# Nanobody substitutions against a bacterial DUF2185 protein

The target is a bacterial DUF2185 domain-containing protein, or possibly one domain of it. Its site combines largely hydrophobic strands with neighbouring loops, one rich in acidic residues. The binder is a 119-residue nanobody, numbered sequentially along its chain. All structures and binding outcomes here are computed, not measured.

Target sequence: MIEPWPFLDPRNVAVFTTQSVLENRAPILMVTHDEDDGSWQFLDGTVPKTEDGRIMGLEEIVSKDHSILELADLPEGWMAYRQTPLSPWKRMKHGSSNYEE

Starting nanobody: QVQLQESGGGLVQAGGSLRLSCAASGITISTYRAAWYRQTPGKQRERIAIINIAGITRYVDSVKGRFTISRDDAKNTMYLQMNSLIPEDTAVYYCNLRRKLLDDAENFWGRGTQVTVSS

A model of the two together, with the target as the first chain:
């Protein structure tokens, strides 16, 4: 069990990832915190397809890569990106949501 | 084939309550963000309530405290409980399921159900 737990979200909250991340075939290089619904996504930095989307628990994702703990305060509507798992996270505002039309 | 079917709409007096249901077929709702929208003639469709895959709910200010979104994954159905209705709530109500990974999205809509609140 990861302690301290810095996220406002519970350890077992459902988050999005991809099959490649789930299967440890790709590293986590991009994280989003959705402005509209507060959901989290953990992606390998490629352009994902929804058919490859998977759901995991938040603590399970953090266990794959402890650097994710640094992003517990990532605001809604923001994303974080890094070029490699050894690179520092860089944060930027994520501009678009297409929830209507 | 994916179908979303709203039910529970109708005519109600101000101060009354309605419960809208949205039954899904051809899709499993548990992996999608669920939402209710409403639209009055001549206006853009407004998203009024959301429940995400984590169960977090959000509401626009005009319905907060009066409306409750919920989902029953076992019945593959989502709901909108609408209390303390006012004439301004008169609209066509649509259920919506969406799953988005960055720029790739799936988005499904119901056909809508009319809610009319009389004074």
């Amino acid at each position: 069990m990861i302690e301290p737990w810095p996220f406002l979200d519970p350890r077992n909250v459902a988050v999005f990832t991809t099959q490649s991340v789930l299967e440890n075939r790709a590293p986590i290089l991009m994280v989003t915190h959705d402005e509209d619904d507060g959901s989290w996504q953990f992606l390998d930095g490629t352009v994902p397809k929804t058919e490859d989307g998977r759901i995991m628990g938040l603590e399970e994702i953090v266990s794959k890569d402890h650097s994710i703990l640094e992003l517990a305060d990532l605001p809604e509507g923001w994303m974080a990106y890094r070029q490699t798992p050894l690179s520092p996270w860089k944060r930027m505002k994520h501009g678009s949501s297409n929830y209507e039309e | 084939q994916v179908q979303l079917q709203e039910s529970g709409g109708g005519l109600v007096q101000a101060g009354g309550s309605l419960r809208l249901s949205c039954a899904a077929s051809g899709i499993t709702i548990s992996t999608y963000r669920a939402a209710w929208y409403r639209q009055t003639p001549g206006k853009q469709r407004e998203r009024i309530a959301i429940i995400n895959i984590a169960g977090i709910t959000r509401y626009v200010d005009s319905v907060k405290g009066r409306f409750t979104i919920s989902r029953d994954d076992a019945k593959n159905t989502m709901y909108l409980q609408m209390n303390s209705l006012i004439p301004e709530d008169t609209a066509v109500y649509y259920c919506n399921l969406r799953r988005k990974l960055l720029d790739d999205a799936e988005n499904f809509w119901g056909r809508g159900t009319q809610v009319t609140v009389s004074s």

Each mutant is compared with its parent, the best design up to that point. Substitutions are always in the binder.

## Ala54→Asn

The call for Ala54→Asn is that predicted binding goes up. This CDR2 alanine only grazes target Val13 and Ala14. Asparagine rests against both and hydrogen-bonds to the Ala14 backbone, which plausibly explains the gain, although framework contacts also shift. The mutant becomes the parent.

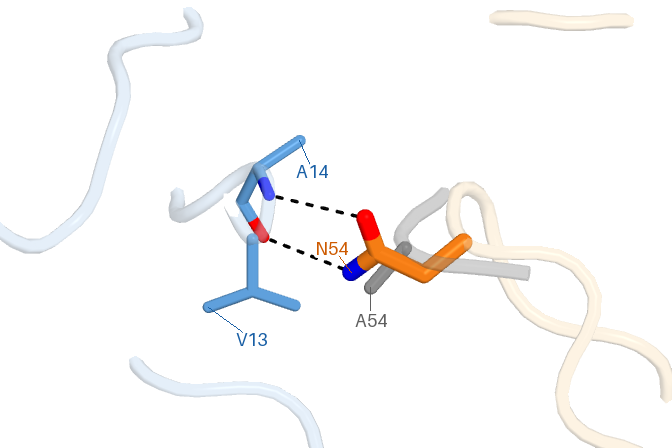
Ala54→Asn beside target Val13 and Ala14, with the old side chain gray, the new one orange and target residues blue. These views use one predicted model apiece and draw its polar contacts as dashes; a bond that most other predictions lack is treated as absent in the text.

## Asn54→Met and Leu101→Arg

Asn54→Met with Leu101→Arg is expected to impair binding severely, and yields no reliable complex. Methionine cannot make asparagine's side-chain hydrogen bond to target Ala14. In CDR3, arginine brings charge where leucine lay against target Pro48 and Gly53. Either could be responsible, and neither is kept.

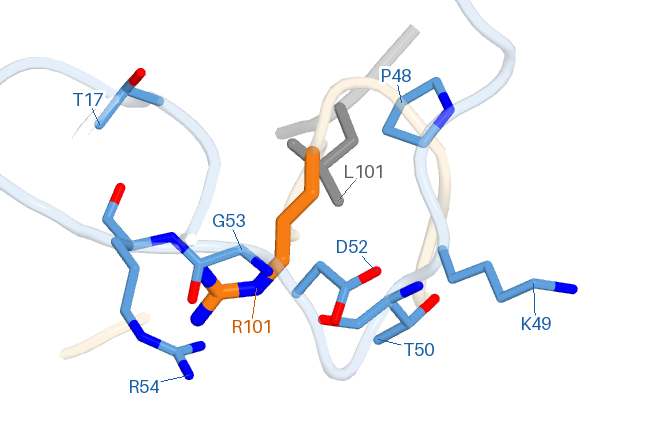
Leu101→Arg overlaid on the parent's pose, near target Pro48, Thr50 and Gly53.

## Arg58→Gln

Arg58→Gln likely makes a far poorer binder than the parent. This CDR2 arginine lies against target Asp37 and forms a salt bridge with Glu76. With neutral glutamine, no convincing binding arrangement emerges, suggesting that this acidic patch needs a positive partner. Arg58 stays.

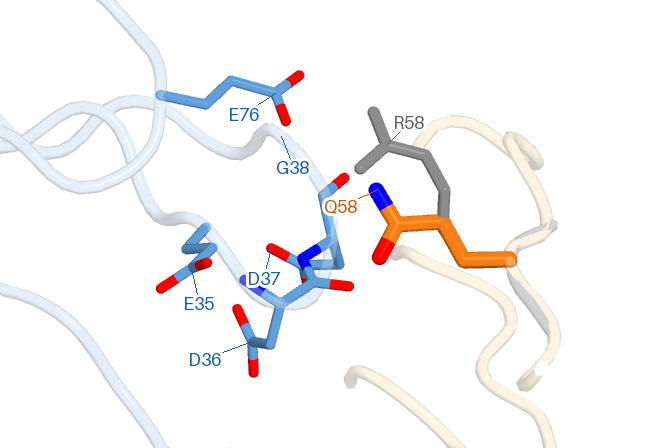
Arg58→Gln overlaid on the parent's pose, near target Asp37 and Glu76.

## Leu101→Ala

For Leu101→Ala, predicted binding is down. Leucine contacts target Pro48 and Gly53, and its backbone hydrogen-bonds to Gln41, whereas alanine merely brushes Gln41 and Leu43. Binder Leu102 picks up target Thr46 and Val47, but the new contacts apparently cannot make up for the lost hydrophobic bulk. Leu101 is retained.

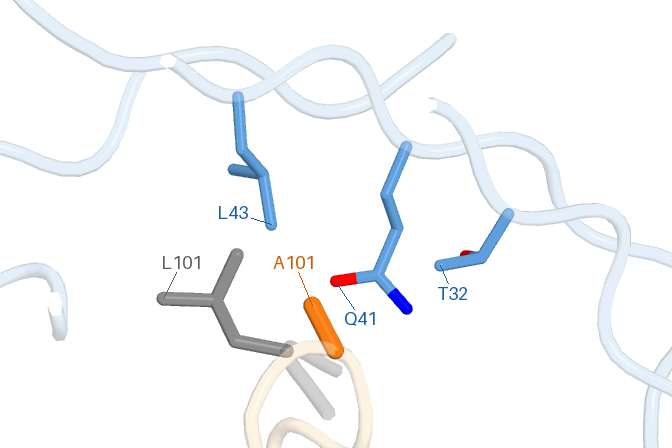
Leu101→Ala near target Gln41 and Leu43, with the parent overlaid on the new pose.

## Lys100→Arg and Ala105→Ile

Lys100→Arg with Ala105→Ile improves modelled binding. Both sit in CDR3. Lysine touches target Phe16 and pairs with Asp34 and Asp36. Arginine keeps the Asp34 salt bridge and adds a backbone hydrogen bond to Gln41, while binder Arg47 pairs with Asp36.

Ala105 skims target Thr50, and isoleucine finds no lasting contact. Framework contacts with target Tyr99 and Glu100 also disappear. The credit cannot be divided between the substitutions, and both are carried forward.

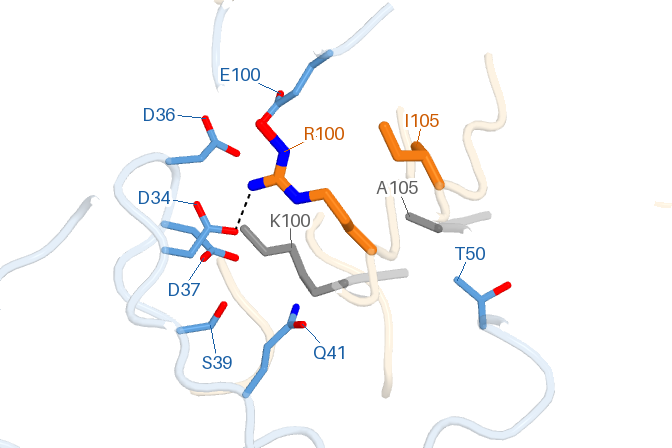
Lys100→Arg and Ala105→Ile with target Asp34, Asp36, Gln41 and Thr50.

## Ile53→Asp

With Ile53→Asp, the nanobody is likely a much weaker binder than the parent, and the model cannot place it with confidence. This CDR2 isoleucine covers target Ala14 and Phe16. Aspartate would have to shed water against that nonpolar surface, which is probably costly. Ile53 stays.

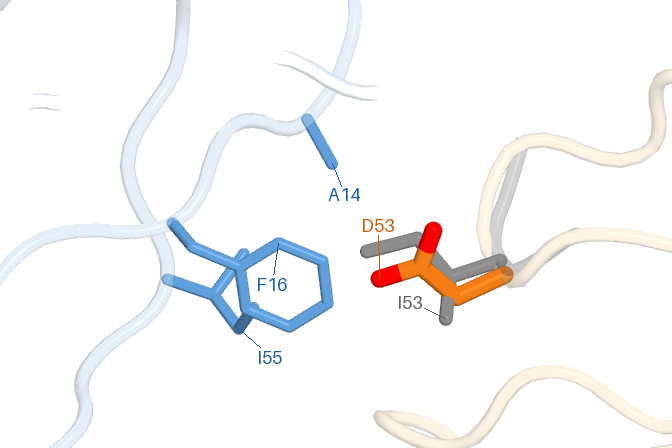
Ile53→Asp overlaid on the parent's pose, near target Ala14, Phe16 and Ile55.

## Leu102→Glu

The prediction for Leu102→Glu is a steep drop in binding. This CDR3 leucine sits against target Met30 and Pro48, with its backbone hydrogen-bonded to Gln41. The mutant has no dependable pose, plausibly because a carboxylate suits these hydrophobic neighbours poorly. The parent stands.

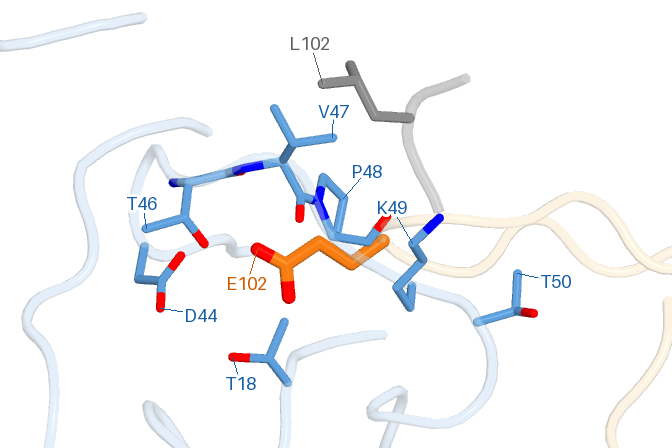
Leu102→Glu overlaid on the parent's pose, near target Thr46, Val47 and Pro48.

## Leu101→Ser

Leu101→Ser sharply impairs predicted binding and leaves the complex unresolved. In the current parent, the leucine nestles against target Leu43, Pro48 and Thr50. Serine is small and polar, and together with the alanine result this points to a need for a sizeable hydrophobic side chain. The mutant is dropped.

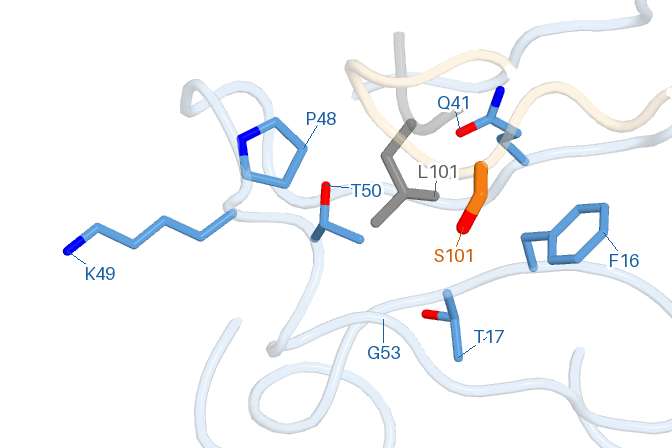
Leu101→Ser near target Gln41, Pro48 and Thr50.

## Thr31→Gln and Asn52→Asp

Thr31→Gln with Asn52→Asp likely binds far less well than the parent, with no trustworthy placement on the target. Thr31 in CDR1 touches target Ile55, and Asn52 in CDR2 lies against target Asp37 and hydrogen-bonds to its backbone. Aspartate would lose the amide donor and put like charges together, but the glutamine may also contribute. Neither is kept.

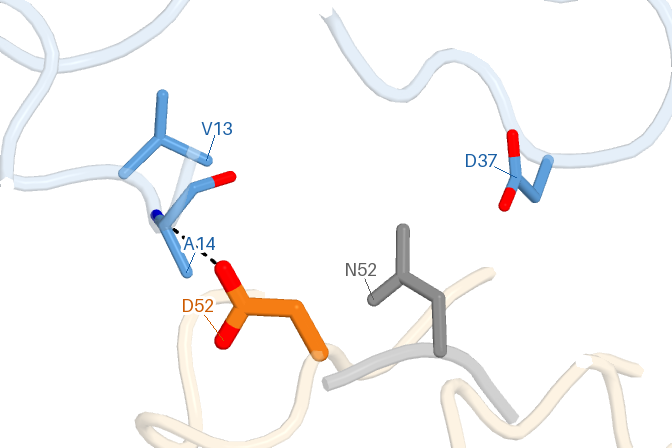
Asn52→Asp near target Val13, Ala14 and Asp37.

## Arg99→Tyr

For Arg99→Tyr, computed binding is up. This CDR3 arginine contacts only target Phe16, while tyrosine also reaches Thr50 and Gly53. An aromatic ring probably covers this uncharged surface better than a flexible, charged chain. Framework Arg47 also gains a hydrogen bond to target Asn98. The mutant becomes the parent.

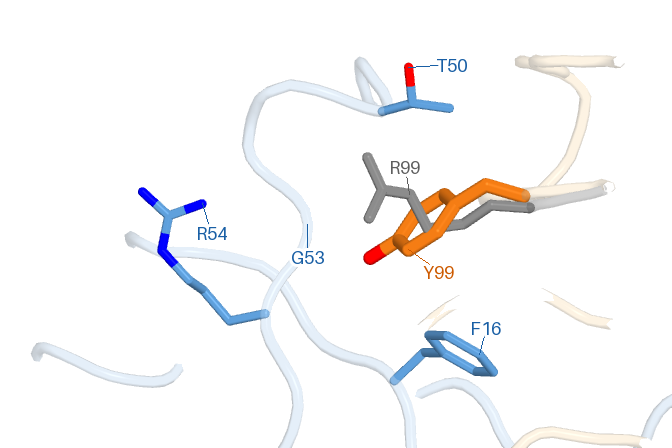
Arg99→Tyr with target Phe16, Thr50 and Gly53.

## Thr31→Ile

Thr31→Ile is not expected to move binding. Both residues are branched close to the backbone, and both lean on target Ile55. The extra hydrophobicity reaches no new partner, which may be why it adds nothing evident. Thr31 stays.

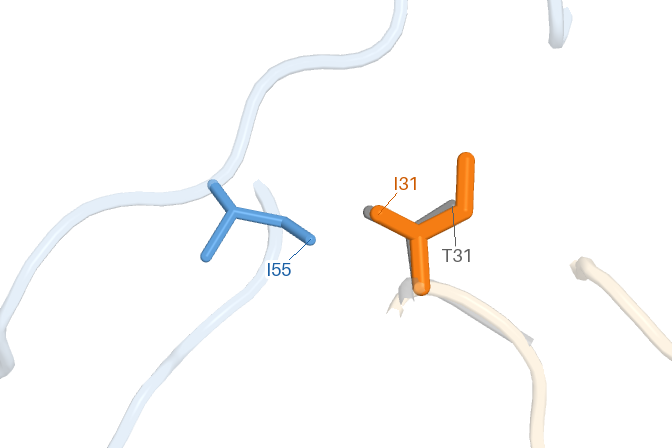
Thr31→Ile beside target Ile55.

## Asp104→Glu

Asp104→Glu is likely on par with the parent as a binder. This CDR3 aspartate touches target Lys49 and Thr50 and hydrogen-bonds to the Thr50 backbone. The longer glutamate lies against Val47 and Pro48 instead, in what seems an even trade. Asp104 is retained.

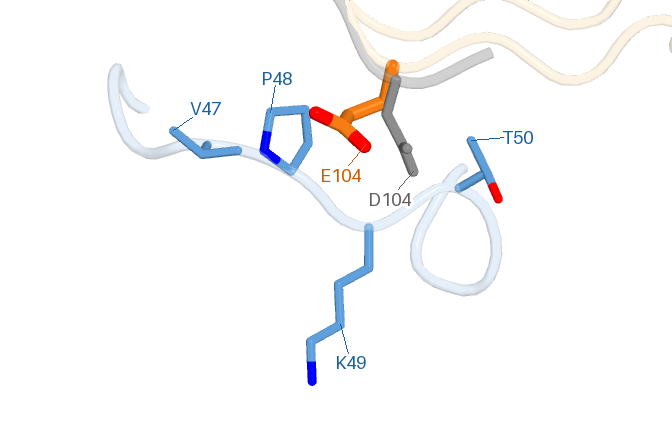
Asp104→Glu with target Val47, Pro48, Lys49 and Thr50.

## Arg98→Asn

The call for Arg98→Asn is that predicted binding stays flat. This CDR3 arginine forms a salt bridge with target Asp36, whereas asparagine makes no persistent contact. Binder Arg33 gains salt bridges to target Asp34 and Asp37, which may compensate. The parent is unchanged.

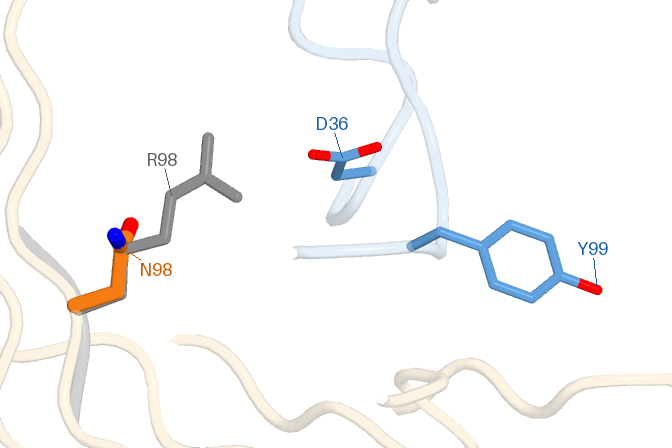
Arg98→Asn with target Asp36 and Tyr99.

## Ile53→Phe

Ile53→Phe greatly impairs modelled binding. Phenylalanine touches the same target residues as isoleucine, Ala14, Phe16 and Ile55, and framework Gln44 even gains contacts, so the contacts do not explain the loss. The larger, flat ring may simply fit badly. Ile53 stays.

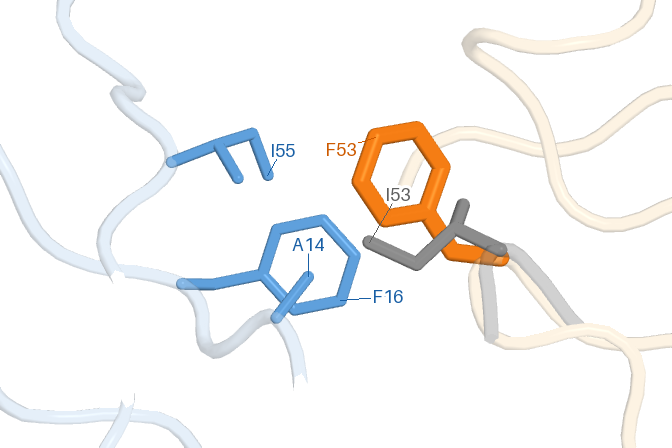
Ile53→Phe with target Ala14, Phe16 and Ile55.

## Asn52→Lys

Asn52→Lys likely gives a far poorer binder than the parent, and no credible complex is found. A positive charge might seem to suit target Asp37, but asparagine's hydrogen bond is to that residue's backbone. Lysine may be too long to preserve this close fit. Asn52 is kept.

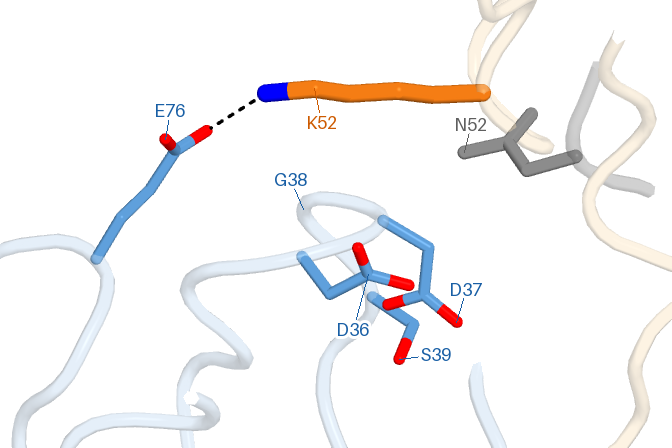
Asn52→Lys overlaid on the parent's pose, near target Asp36, Asp37 and Glu76.

## Tyr99→Gly and Ile105→Val

For Tyr99→Gly with Ile105→Val, predicted binding falls a long way. Glycine gives up the ring's contacts with target Phe16, Thr50 and Gly53, while valine loses only a glancing touch on Thr50. Binder Arg100 also loses its hydrogen bond to target Gln41, and binder Leu102 leaves Met30, though binder Arg33 gains contacts. The missing ring is the likelier cause, but it is not tested alone. Neither substitution is kept.

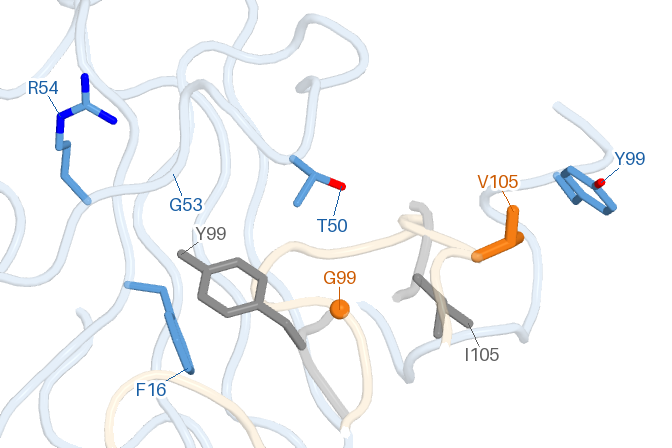
Tyr99→Gly and Ile105→Val with target Phe16, Thr50 and Gly53.

## The resulting design

The best design carries Ala54→Asn, Arg99→Tyr, Lys100→Arg and Ala105→Ile. It is predicted to bind far better than the starting nanobody, with a confidently modelled interface.

Final sequence: QVQLQESGGGLVQAGGSLRLSCAASGITISTYRAAWYRQTPGKQRERIAIININGITRYVDSVKGRFTISRDDAKNTMYLQMNSLIPEDTAVYYCNLRYRLLDDIENFWGRGTQVTVSS

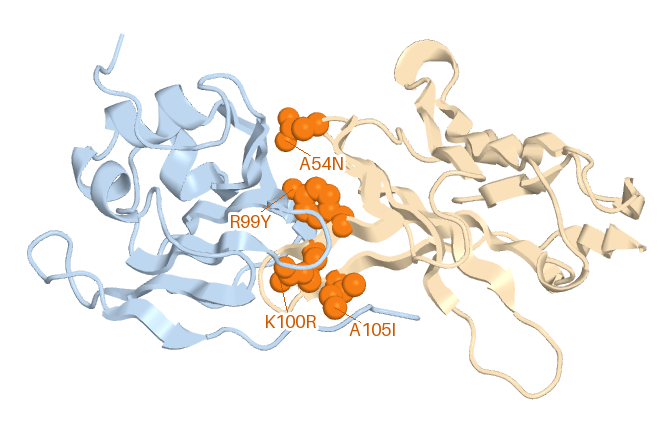
The whole final complex, with the target pale blue, the binder pale orange and side chains that differ from the start as orange spheres.

## What the target wants

The predictions favor well-fitted hydrophobic side chains on the target's nonpolar surface. Binder Ile53 covers target Ala14, Phe16 and Ile55, and an aromatic ring at binder position 99 spans target Phe16, Thr50 and Gly53. Leucines at binder positions 101 and 102 flank target Leu43 and Pro48.

They also favor compact amides at binder positions 52 and 54, which hydrogen-bond to the backbones of target Asp37 and Ala14, and arginine at binder position 58 opposite target Glu76. Arg100 and Ile105 are supported only as a pair. Binder positions 31, 98 and 104 tolerate the single substitutions tried, with no clear gain.

On these predictions, the binder changes to avoid are acidic residues at 53 or 102, phenylalanine at 53, small residues at 101, lysine at 52 and loss of the charge at 58.